The target is a toxin from Xenorhabdus, or possibly one domain of it. The site covers the beginning and one face of a helix, along with neighboring loops that offer hydrophobic side chains, acidic residues and exposed backbone.

Target sequence: MTRLLTKLKVKVLIFILMTFSHFSHSISDKIELIDLIGLKLSQSNGVGTIEACRKWNLNTDDIYKIFKISNKYEYNPHREFDYAPCDMEGKVSLNGEIWNFYINGGGITILKKNNDTIYLGCNSKECDPFFLFPFDDTNL

Starting binder, a nanobody (VHH) of 116 residues: EVQLVESGGGLVQPGRSLTLSCAASGFTFFSSYIGWYRQAPGKQRELVAAIMGRIAGYADSVKGRFTISRDNAKNSIYLQMNSLRPEDTALYYCAAEIPGDPNVYWGQGTQVTVSS

Predicted starting complex, target first:
Amino acid sequence: MTRLLTKLKVKVLIFILMTFSHFSHSISDKIELIDLIGLKLSQSNGVGTIEACRKWNLNTDDIYKIFKISNKYEYNPHREFDYAPCDMEGKVSLNGEIWNFYINGGGITILKKNNDTIYLGCNSKECDPFFLFPFDDTNL
Amino acid sequence: EVQLVESGGGLVQPGRSLTLSCAASGFTFFSSYIGWYRQAPGKQRELVAAIMGRIAGYADSVKGRFTISRDNAKNSIYLQMNSLRPEDTALYYCAAEIPGDPNVYWGQGTQVTVSS
Repeated sequence: MTRLLTKLKVKVLIFILMTFSHFSHSISDKIELIDLIGLKLSQSNGVGTIEACRKWNLNTDDIYKIFKISNKYEYNPHREFDYAPCDMEGKVSLNGEIWNFYINGGGITILKKNNDTIYLGCNSKECDPFFLFPFDDTNL
Repeated sequence: EVQLVESGGGLVQPGRSLTLSCAASGFTFFSSYIGWYRQAPGKQRELVAAIMGRIAGYADSVKGRFTISRDNAKNSIYLQMNSLRPEDTALYYCAAEIPGDPNVYWGQGTQVTVSS
């Protein structure tokens, strides 16, 4: 009963927030993956860390899902996510404009175009299968 | 200071089970690559099992018998060793690789002896 009641209250709150903030949280109505460059190691690491990063993989559908379910931040949310020593890099079109993307294994995505930067963070339970370090909200 | 402290070793009969623990401190635990190595007399140290985030890996000789797990709240990893064999007899070491640090950090080891 308590979990069902909490789930219902969360759904009502999410619905209200989505209707109010739908236009402020969406990054794009039209998203097209242009190029998946691949895995990039972000710093000097031991052999075991490198091999673990190589086992982390994202396909095209995963990347679209990450873009859809991630929250937009006005700043780099590095204090809220665990940094992984590996990124997935590529290019994406957002409403016809080409951005470079850098998806970190800890849940932060950075999109860059010229001098513009978009920060995304994937901190919901739906994010868990996509990252090396799934977000654990029991530590909030 | 990075510290890794193993415990749980001992003498067990073939076919029995044993759980090793490794308590970690002095580094960002859950973003690090941490695992178990073992060294039998006269042999080179070998990887047994390791974990980073949700990714775990095992040596072929222990797949299906050993399970590595992580408890981030206790900064600890565990090795559940089932169906132990005499060839599993070794000194078992906990080891960690920290992101951005090329060094490997080692514990002192805990002895596992599988004998009748």

Residues are numbered sequentially along each chain, without an antibody numbering scheme. All structures and binding changes here are computed from predicted interfaces, and none is measured. Each design is built on and compared with the working design, meaning the best sequence so far.

The first design makes p.Glu97Ser in CDR3. Binder Glu97 rests against target Gly46 and Gly48 and hydrogen bonds to the backbone of Gly48 and Thr49, as well as to the Thr49 side chain. The result is a large predicted loss. The complex can no longer be modelled with confidence, so there are no new contacts to read. Backbone NH groups at the start of a helix welcome a carboxylate, and serine is probably too short to reach them, besides lacking the charge.

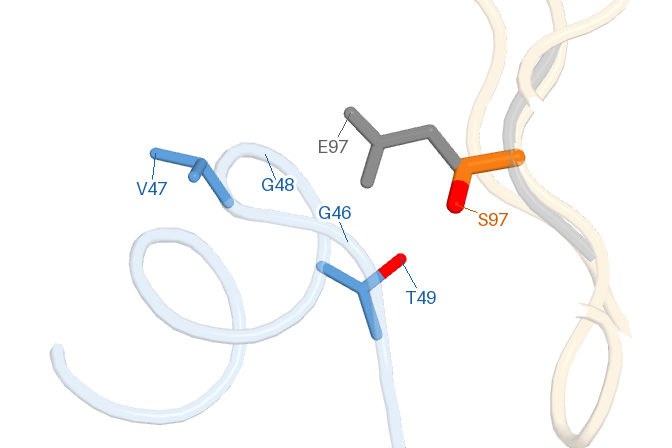
The p.Glu97Ser variant laid onto the earlier pose near target Gly46 to Thr49, with the old side chain gray, the new one orange and target residues blue. In every panel, a dashed line is a polar contact in that particular model; the description keeps to bonds found in a majority of the models.

With p.Glu97Thr, a branched alcohol replaces that same glutamate and its bonds to target Gly48 and Thr49. This design underperforms badly in silico. No dependable pose emerges, and the likely reason is that threonine adds bulk near its own backbone while offering no more reach than serine.

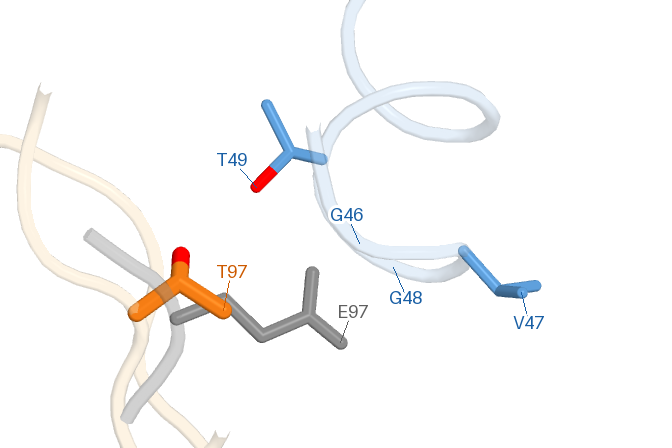
The p.Glu97Thr variant overlaid on the earlier pose, beside target Gly46 to Thr49.

In CDR2, p.Arg54Lys exchanges one basic residue for another. Binder Arg54 hydrogen bonds to the backbone of target Pro129 and Phe131, lies against Phe131, Leu132 and Pro134, and pairs its own backbone with that of Leu132. The substitution is predicted to diminish binding sharply. The binder's placement becomes uncertain, which suggests that positive charge is not enough. Arginine's flat guanidinium can serve several carbonyls at once, in a geometry that lysine's single amine copies poorly.

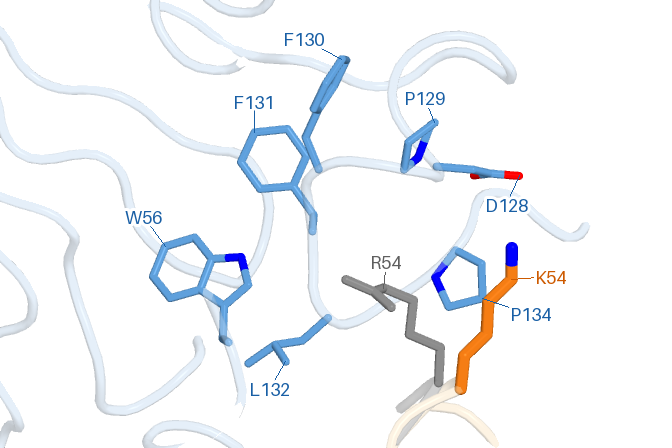
Close-up of p.Arg54Lys with target Trp56, Asp128 to Leu132, and Pro134.

The next design combines p.Ile55Leu and p.Gly100Pro. Binder Ile55 in CDR2 touches target Lys55 and Leu132, while the backbone of binder Gly100 in CDR3 hydrogen bonds to target Asn45. Together they are computed to be strongly unfavorable, and no reliable structure results. Leucine moves the side-chain branch, and proline restricts the loop and removes a backbone NH. Either could be responsible.

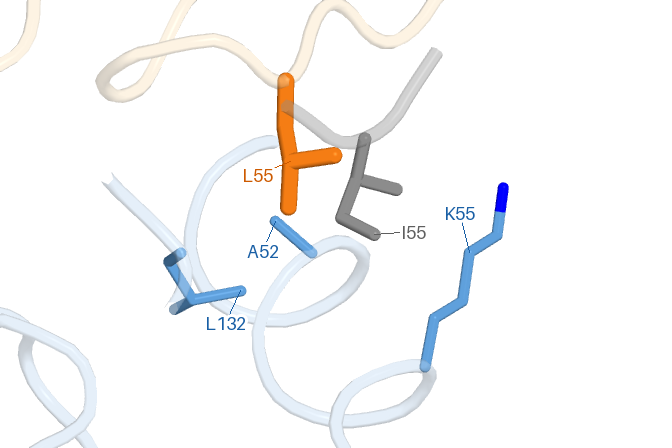
The p.Ile55Leu substitution beside target Ala52, Lys55 and Leu132.

Another pair is p.Phe30Asn with p.Glu97Ala, changing the CDR1 ring that leans on target Asp82 and the glutamate bonded to target Gly48 and Thr49. A large predicted loss follows, with no trustworthy pose. Given the serine and threonine results, removing the carboxylate could explain it, although the effect of binder Asn30 cannot be separated out.

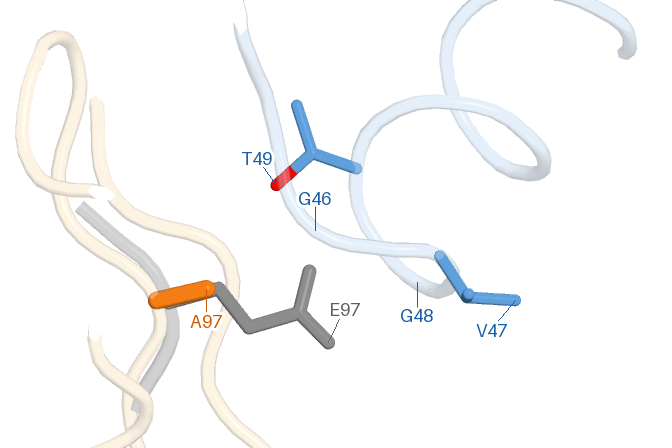
The p.Glu97Ala substitution placed on the earlier pose, with target Gly46 to Thr49.

The substitution p.Glu97Tyr puts a long aromatic side chain where glutamate meets target Gly46, Gly48 and Thr49. It is predicted to diminish binding greatly, and the binding mode is left unresolved. Length and a hydroxyl apparently cannot stand in for a compact, charged acceptor at the tip of the helix.

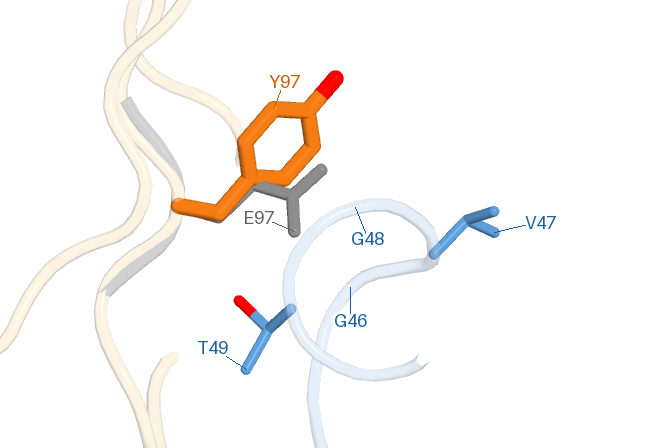
The p.Glu97Tyr variant superimposed on the earlier pose near target Gly46 to Thr49.

Two aromatics arrive together in p.Ser31Trp and p.Met52Phe. Binder Ser31 in CDR1 touches target Phe133, and binder Met52 in CDR2 sits among target Thr49, Ala52, Leu132 and Phe133. In silico, this design underperforms by a wide margin. Without a credible pose, crowding around target Phe133 is only an inference, and neither ring can be blamed individually.

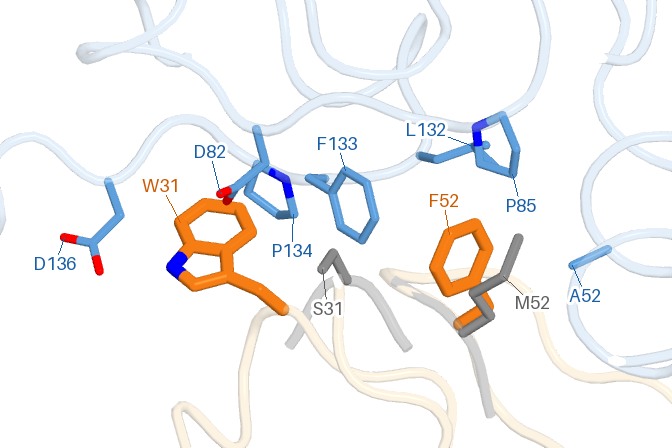
The p.Met52Phe and p.Ser31Trp substitutions among target residues including Ala52, Asp82, Leu132 and Phe133.

On its own, p.Ile55Ser makes the residue facing target Lys55 and Leu132 small and polar. The change is computed to be highly unfavorable. The model does not settle on an interface, plausibly because serine cannot cover the target leucine and the hydrocarbon stem of the lysine.

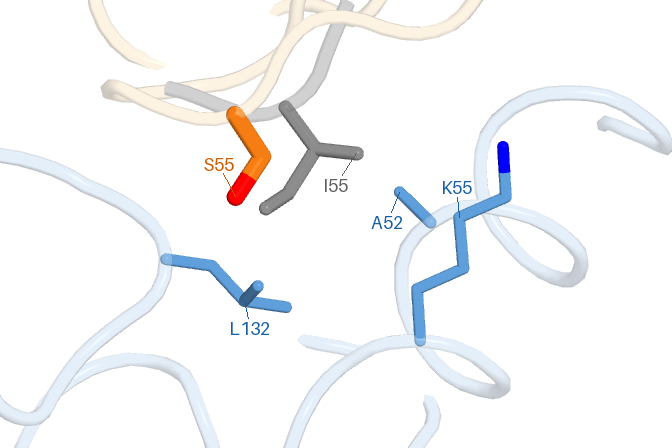
Close-up of p.Ile55Ser with target Ala52, Lys55 and Leu132.

With p.Ile55Val, the side chain against target Lys55 and Leu132 keeps its branching and gives up one carbon. This is a predicted loss, though a smaller one than with serine. The pose is again doubtful, but the ordering fits the idea that valine preserves part of a useful hydrophobic contact.

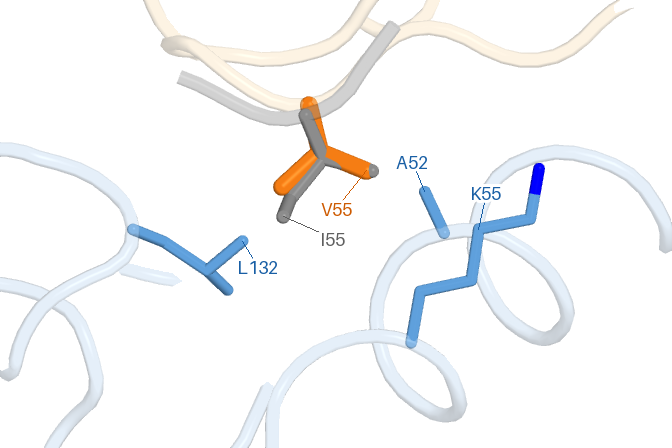
Target Ala52, Lys55 and Leu132 around the p.Ile55Val substitution.

Next, p.Arg54Met puts a long, neutral chain in place of the arginine bonded to the backbone of target Pro129 and Phe131. The predicted loss is large, and the nanobody cannot be placed reliably. Methionine could supply packing but has no side-chain hydrogen bond donor. Taken with the lysine result, this points to the guanidinium group itself.

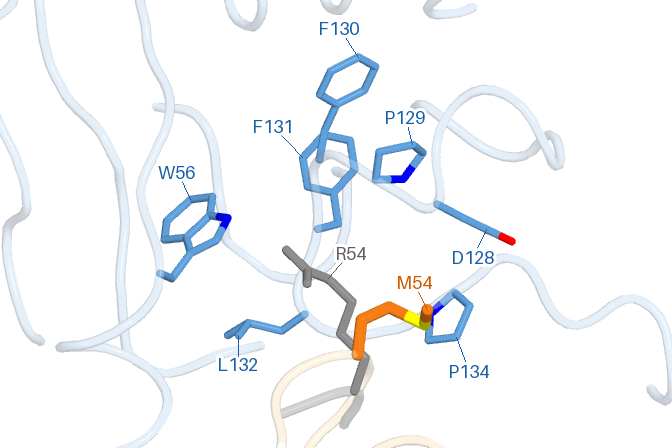
The p.Arg54Met substitution near target Trp56, Asp128 to Leu132, and Pro134.

Still on the starting sequence, p.Phe30Arg is paired with p.Met52Leu. The phenylalanine contacts target Asp82, and the methionine contacts target Thr49, Ala52, Leu132 and Phe133. The pair is predicted to boost binding and becomes the working design.

Binder Arg30 now forms salt bridges with target Asp82 and Asp137 and hydrogen bonds to the Pro134 backbone, while binder Leu52 touches target Ala52 and Phe133. Elsewhere, binder Arg54 gains a bond to the target Asp128 backbone and binder Asn72 gains one to target Asp137, but binder Gly100 lets go of target Asn45. A cation probably suits this acidic patch better than a phenyl ring does, though the credit belongs to the two substitutions jointly.

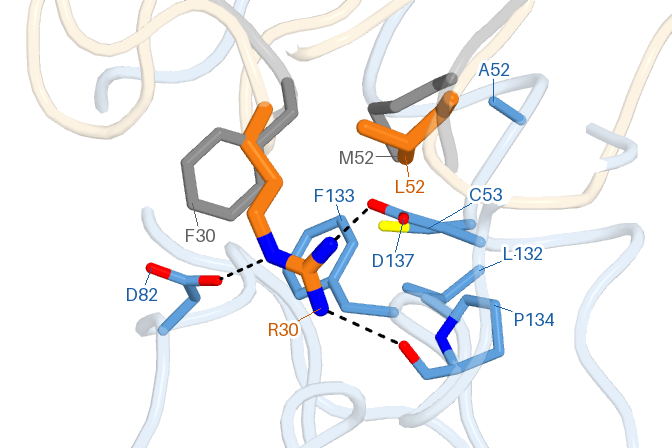
The p.Met52Leu and p.Phe30Arg substitutions with target residues including Ala52, Asp82, Phe133 and Asp137.

On that background come p.Tyr33His and p.Ile55Gln. Binder Tyr33 in CDR1 lies over target Gly48, Thr49 and Ala52, and binder Ile55 now touches target Trp56 as well as Lys55 and Leu132. The design underperforms severely in silico and yields no convincing pose. A polar residue at binder position 55 recalls the serine result, but histidine may contribute too.

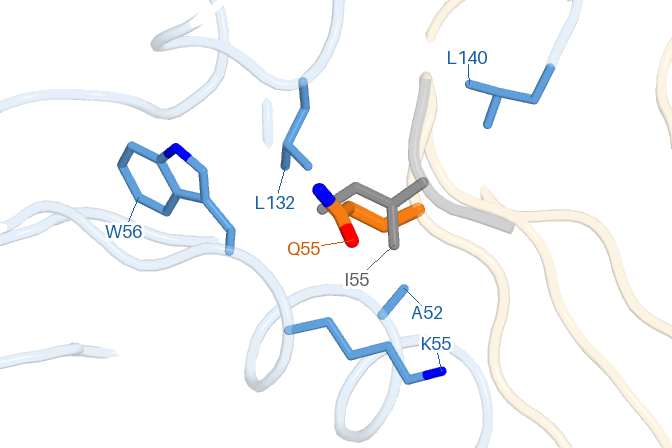
The p.Ile55Gln substitution with target Ala52, Lys55, Trp56, Leu132 and Leu140.

The substitution p.Ile55Tyr offers a ring to the isoleucine's partners, target Lys55, Trp56 and Leu132. It is computed to be unfavorable. Tyrosine keeps those same neighbors, and binder Leu52 picks up target Leu132. Binder Arg30 and Asn72 both release target Asp137, with the arginine turning to target Asp136 and Asn139. These contacts do not clearly explain the loss, though the ring may simply fit less well than isoleucine.

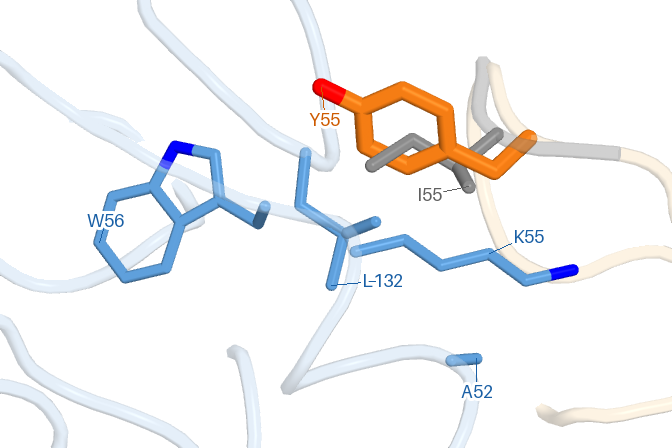
Close-up of p.Ile55Tyr beside target Ala52, Lys55, Trp56 and Leu132.

Two amides enter with p.Tyr33Gln and p.Leu52Gln. The tyrosine covers target Gly48, Thr49 and Ala52, and the leucine meets target Ala52 and Phe133. Binding is predicted to diminish steeply, with no well-defined complex. Burying polar groups on this mostly nonpolar surface may be costly, but the share of each substitution is unknown.

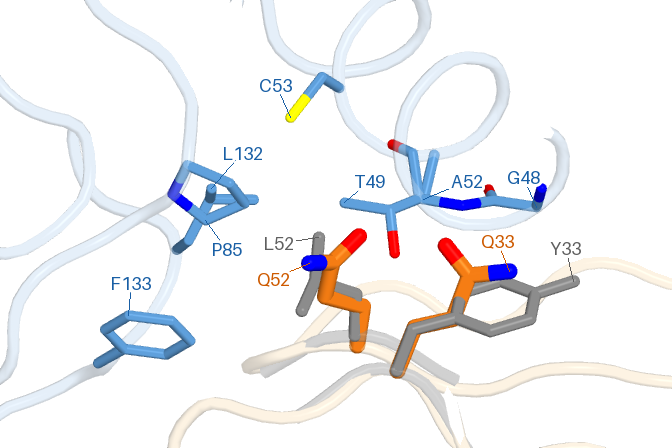
The p.Leu52Gln and p.Tyr33Gln variant laid onto the earlier pose, with target residues including Gly48, Thr49, Ala52 and Phe133.

With p.Tyr33Asn, only the ring over target Gly48, Thr49 and Ala52 is replaced. The outcome is a large predicted loss. The modelled placement is too uncertain to interpret, but asparagine presumably gives up the ring's packing without putting a polar group where it can compensate.

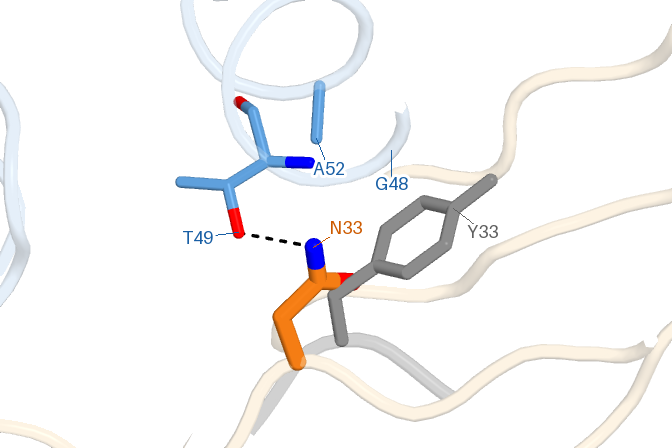
The p.Tyr33Asn substitution facing target Gly48, Thr49 and Ala52.

Also in CDR1, p.Ser31Ile enlarges the small residue that touches target Phe133. This design outperforms the working design in silico, so binder Ile31 is carried forward with Arg30 and Leu52. The isoleucine reaches both Asp82 and Phe133 on the target, and binder Leu52 gains contact with target Leu132. Binder Tyr33 loses touch with target Ala52, and the links from binder Arg30 and Asn72 to target Asp137 disappear. Better hydrophobic coverage around target Phe133 seems to outweigh those losses.

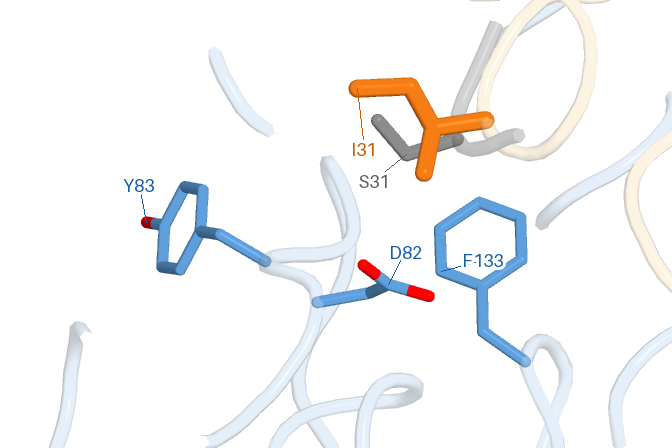
Close-up of p.Ser31Ile with target Asp82, Tyr83 and Phe133.

The substitution p.Tyr33Thr puts a short, branched side chain in place of the ring, which at this stage touches target Gly48 and Thr49. It gives a predicted gain and joins the working design. Threonine keeps both contacts and adds a hydrogen bond to target Thr49.

The pose also shifts and brings in the binder's framework: Tyr37 bonds to the backbone of target Gly48, and binder Leu47 settles against target Val47 and Gly48. Packing is lost between binder Arg30 and target Asp82, and between binder Leu52 and target Ala52. Threonine probably lets the helix approach the framework. Asparagine's result, albeit on an earlier background, suggests that shape and hydroxyl placement matter along with size.

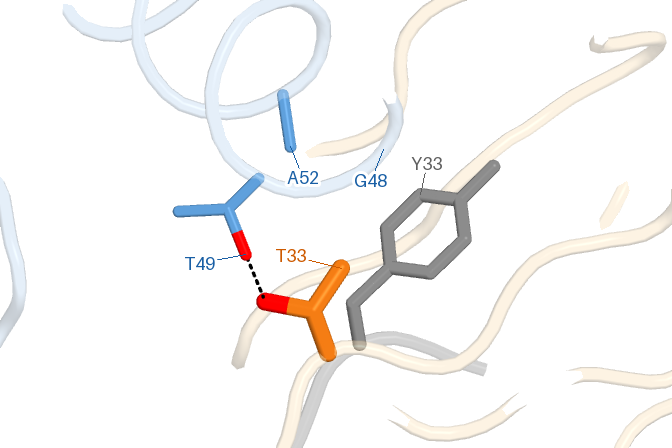
The p.Tyr33Thr substitution beside target Gly48, Thr49 and Ala52.

From there, p.Thr33His replaces the threonine that touches target Gly48 and bonds to Thr49. It is computed to be very unfavorable. Histidine still contacts both residues, but its hydrogen bond goes to the target Gly48 backbone and the pose moves. Binder Tyr37 loses its own bond to that backbone, and binder Leu47 parts from target Gly48 and Glu51. The ring likely holds the framework away from the helix.

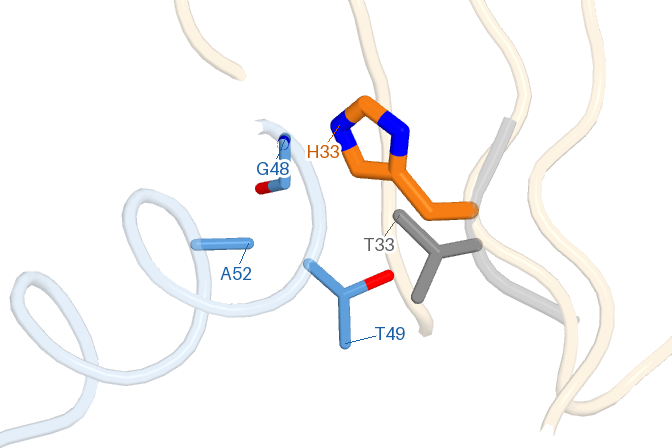
Target Gly48, Thr49 and Ala52 around the p.Thr33His substitution.

The best design overall therefore carries p.Phe30Arg, p.Ser31Ile, p.Tyr33Thr and p.Met52Leu. It far outperforms the starting sequence in silico, and its interface is predicted with confidence.

Final sequence: EVQLVESGGGLVQPGRSLTLSCAASGFTFRISTIGWYRQAPGKQRELVAAILGRIAGYADSVKGRFTISRDNAKNSIYLQMNSLRPEDTALYYCAAEIPGDPNVYWGQGTQVTVSS

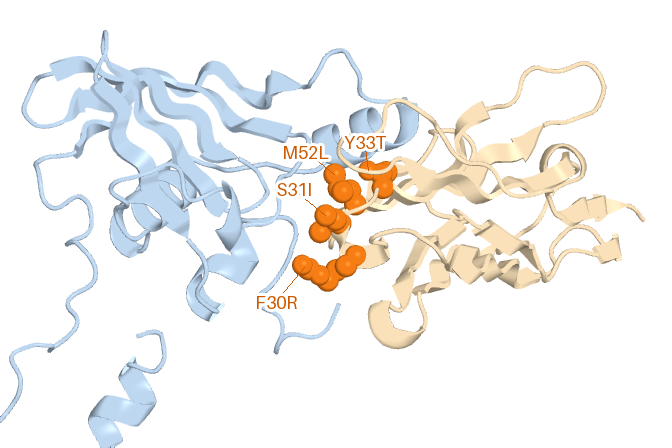
The whole final complex, with the target pale blue, the binder pale orange and the side chains that differ from the start as orange spheres.

For this target, the predictions favor two polar anchors that grip backbone. Binder position 97 wants glutamate, which bonds to target Gly46, Gly48 and Thr49 at the start of the helix. Binder position 54 wants arginine, which bonds to target Asp128, Pro129 and Phe131.

Around those anchors, the models prefer medium-sized aliphatic side chains: binder Ile31 against target Asp82 and Phe133, binder Leu52 against target Pro85, Leu132 and Phe133, and binder Ile55 against target Lys55 and Leu132. Binder Arg30 complements target Asp82, although its benefit is seen only together with Leu52. At binder position 33, a compact threonine bonds to target Thr49 and appears to let framework Tyr37 and Leu47 join the interface.

The predictions argue against replacing either anchor, even with lysine for arginine, against smaller, polar or aromatic residues at binder position 55, and against histidine or asparagine at position 33. Large rings at binder positions 31 and 52, glutamine at 33 and 52, and proline at 100 also look risky, though that evidence comes only from paired substitutions.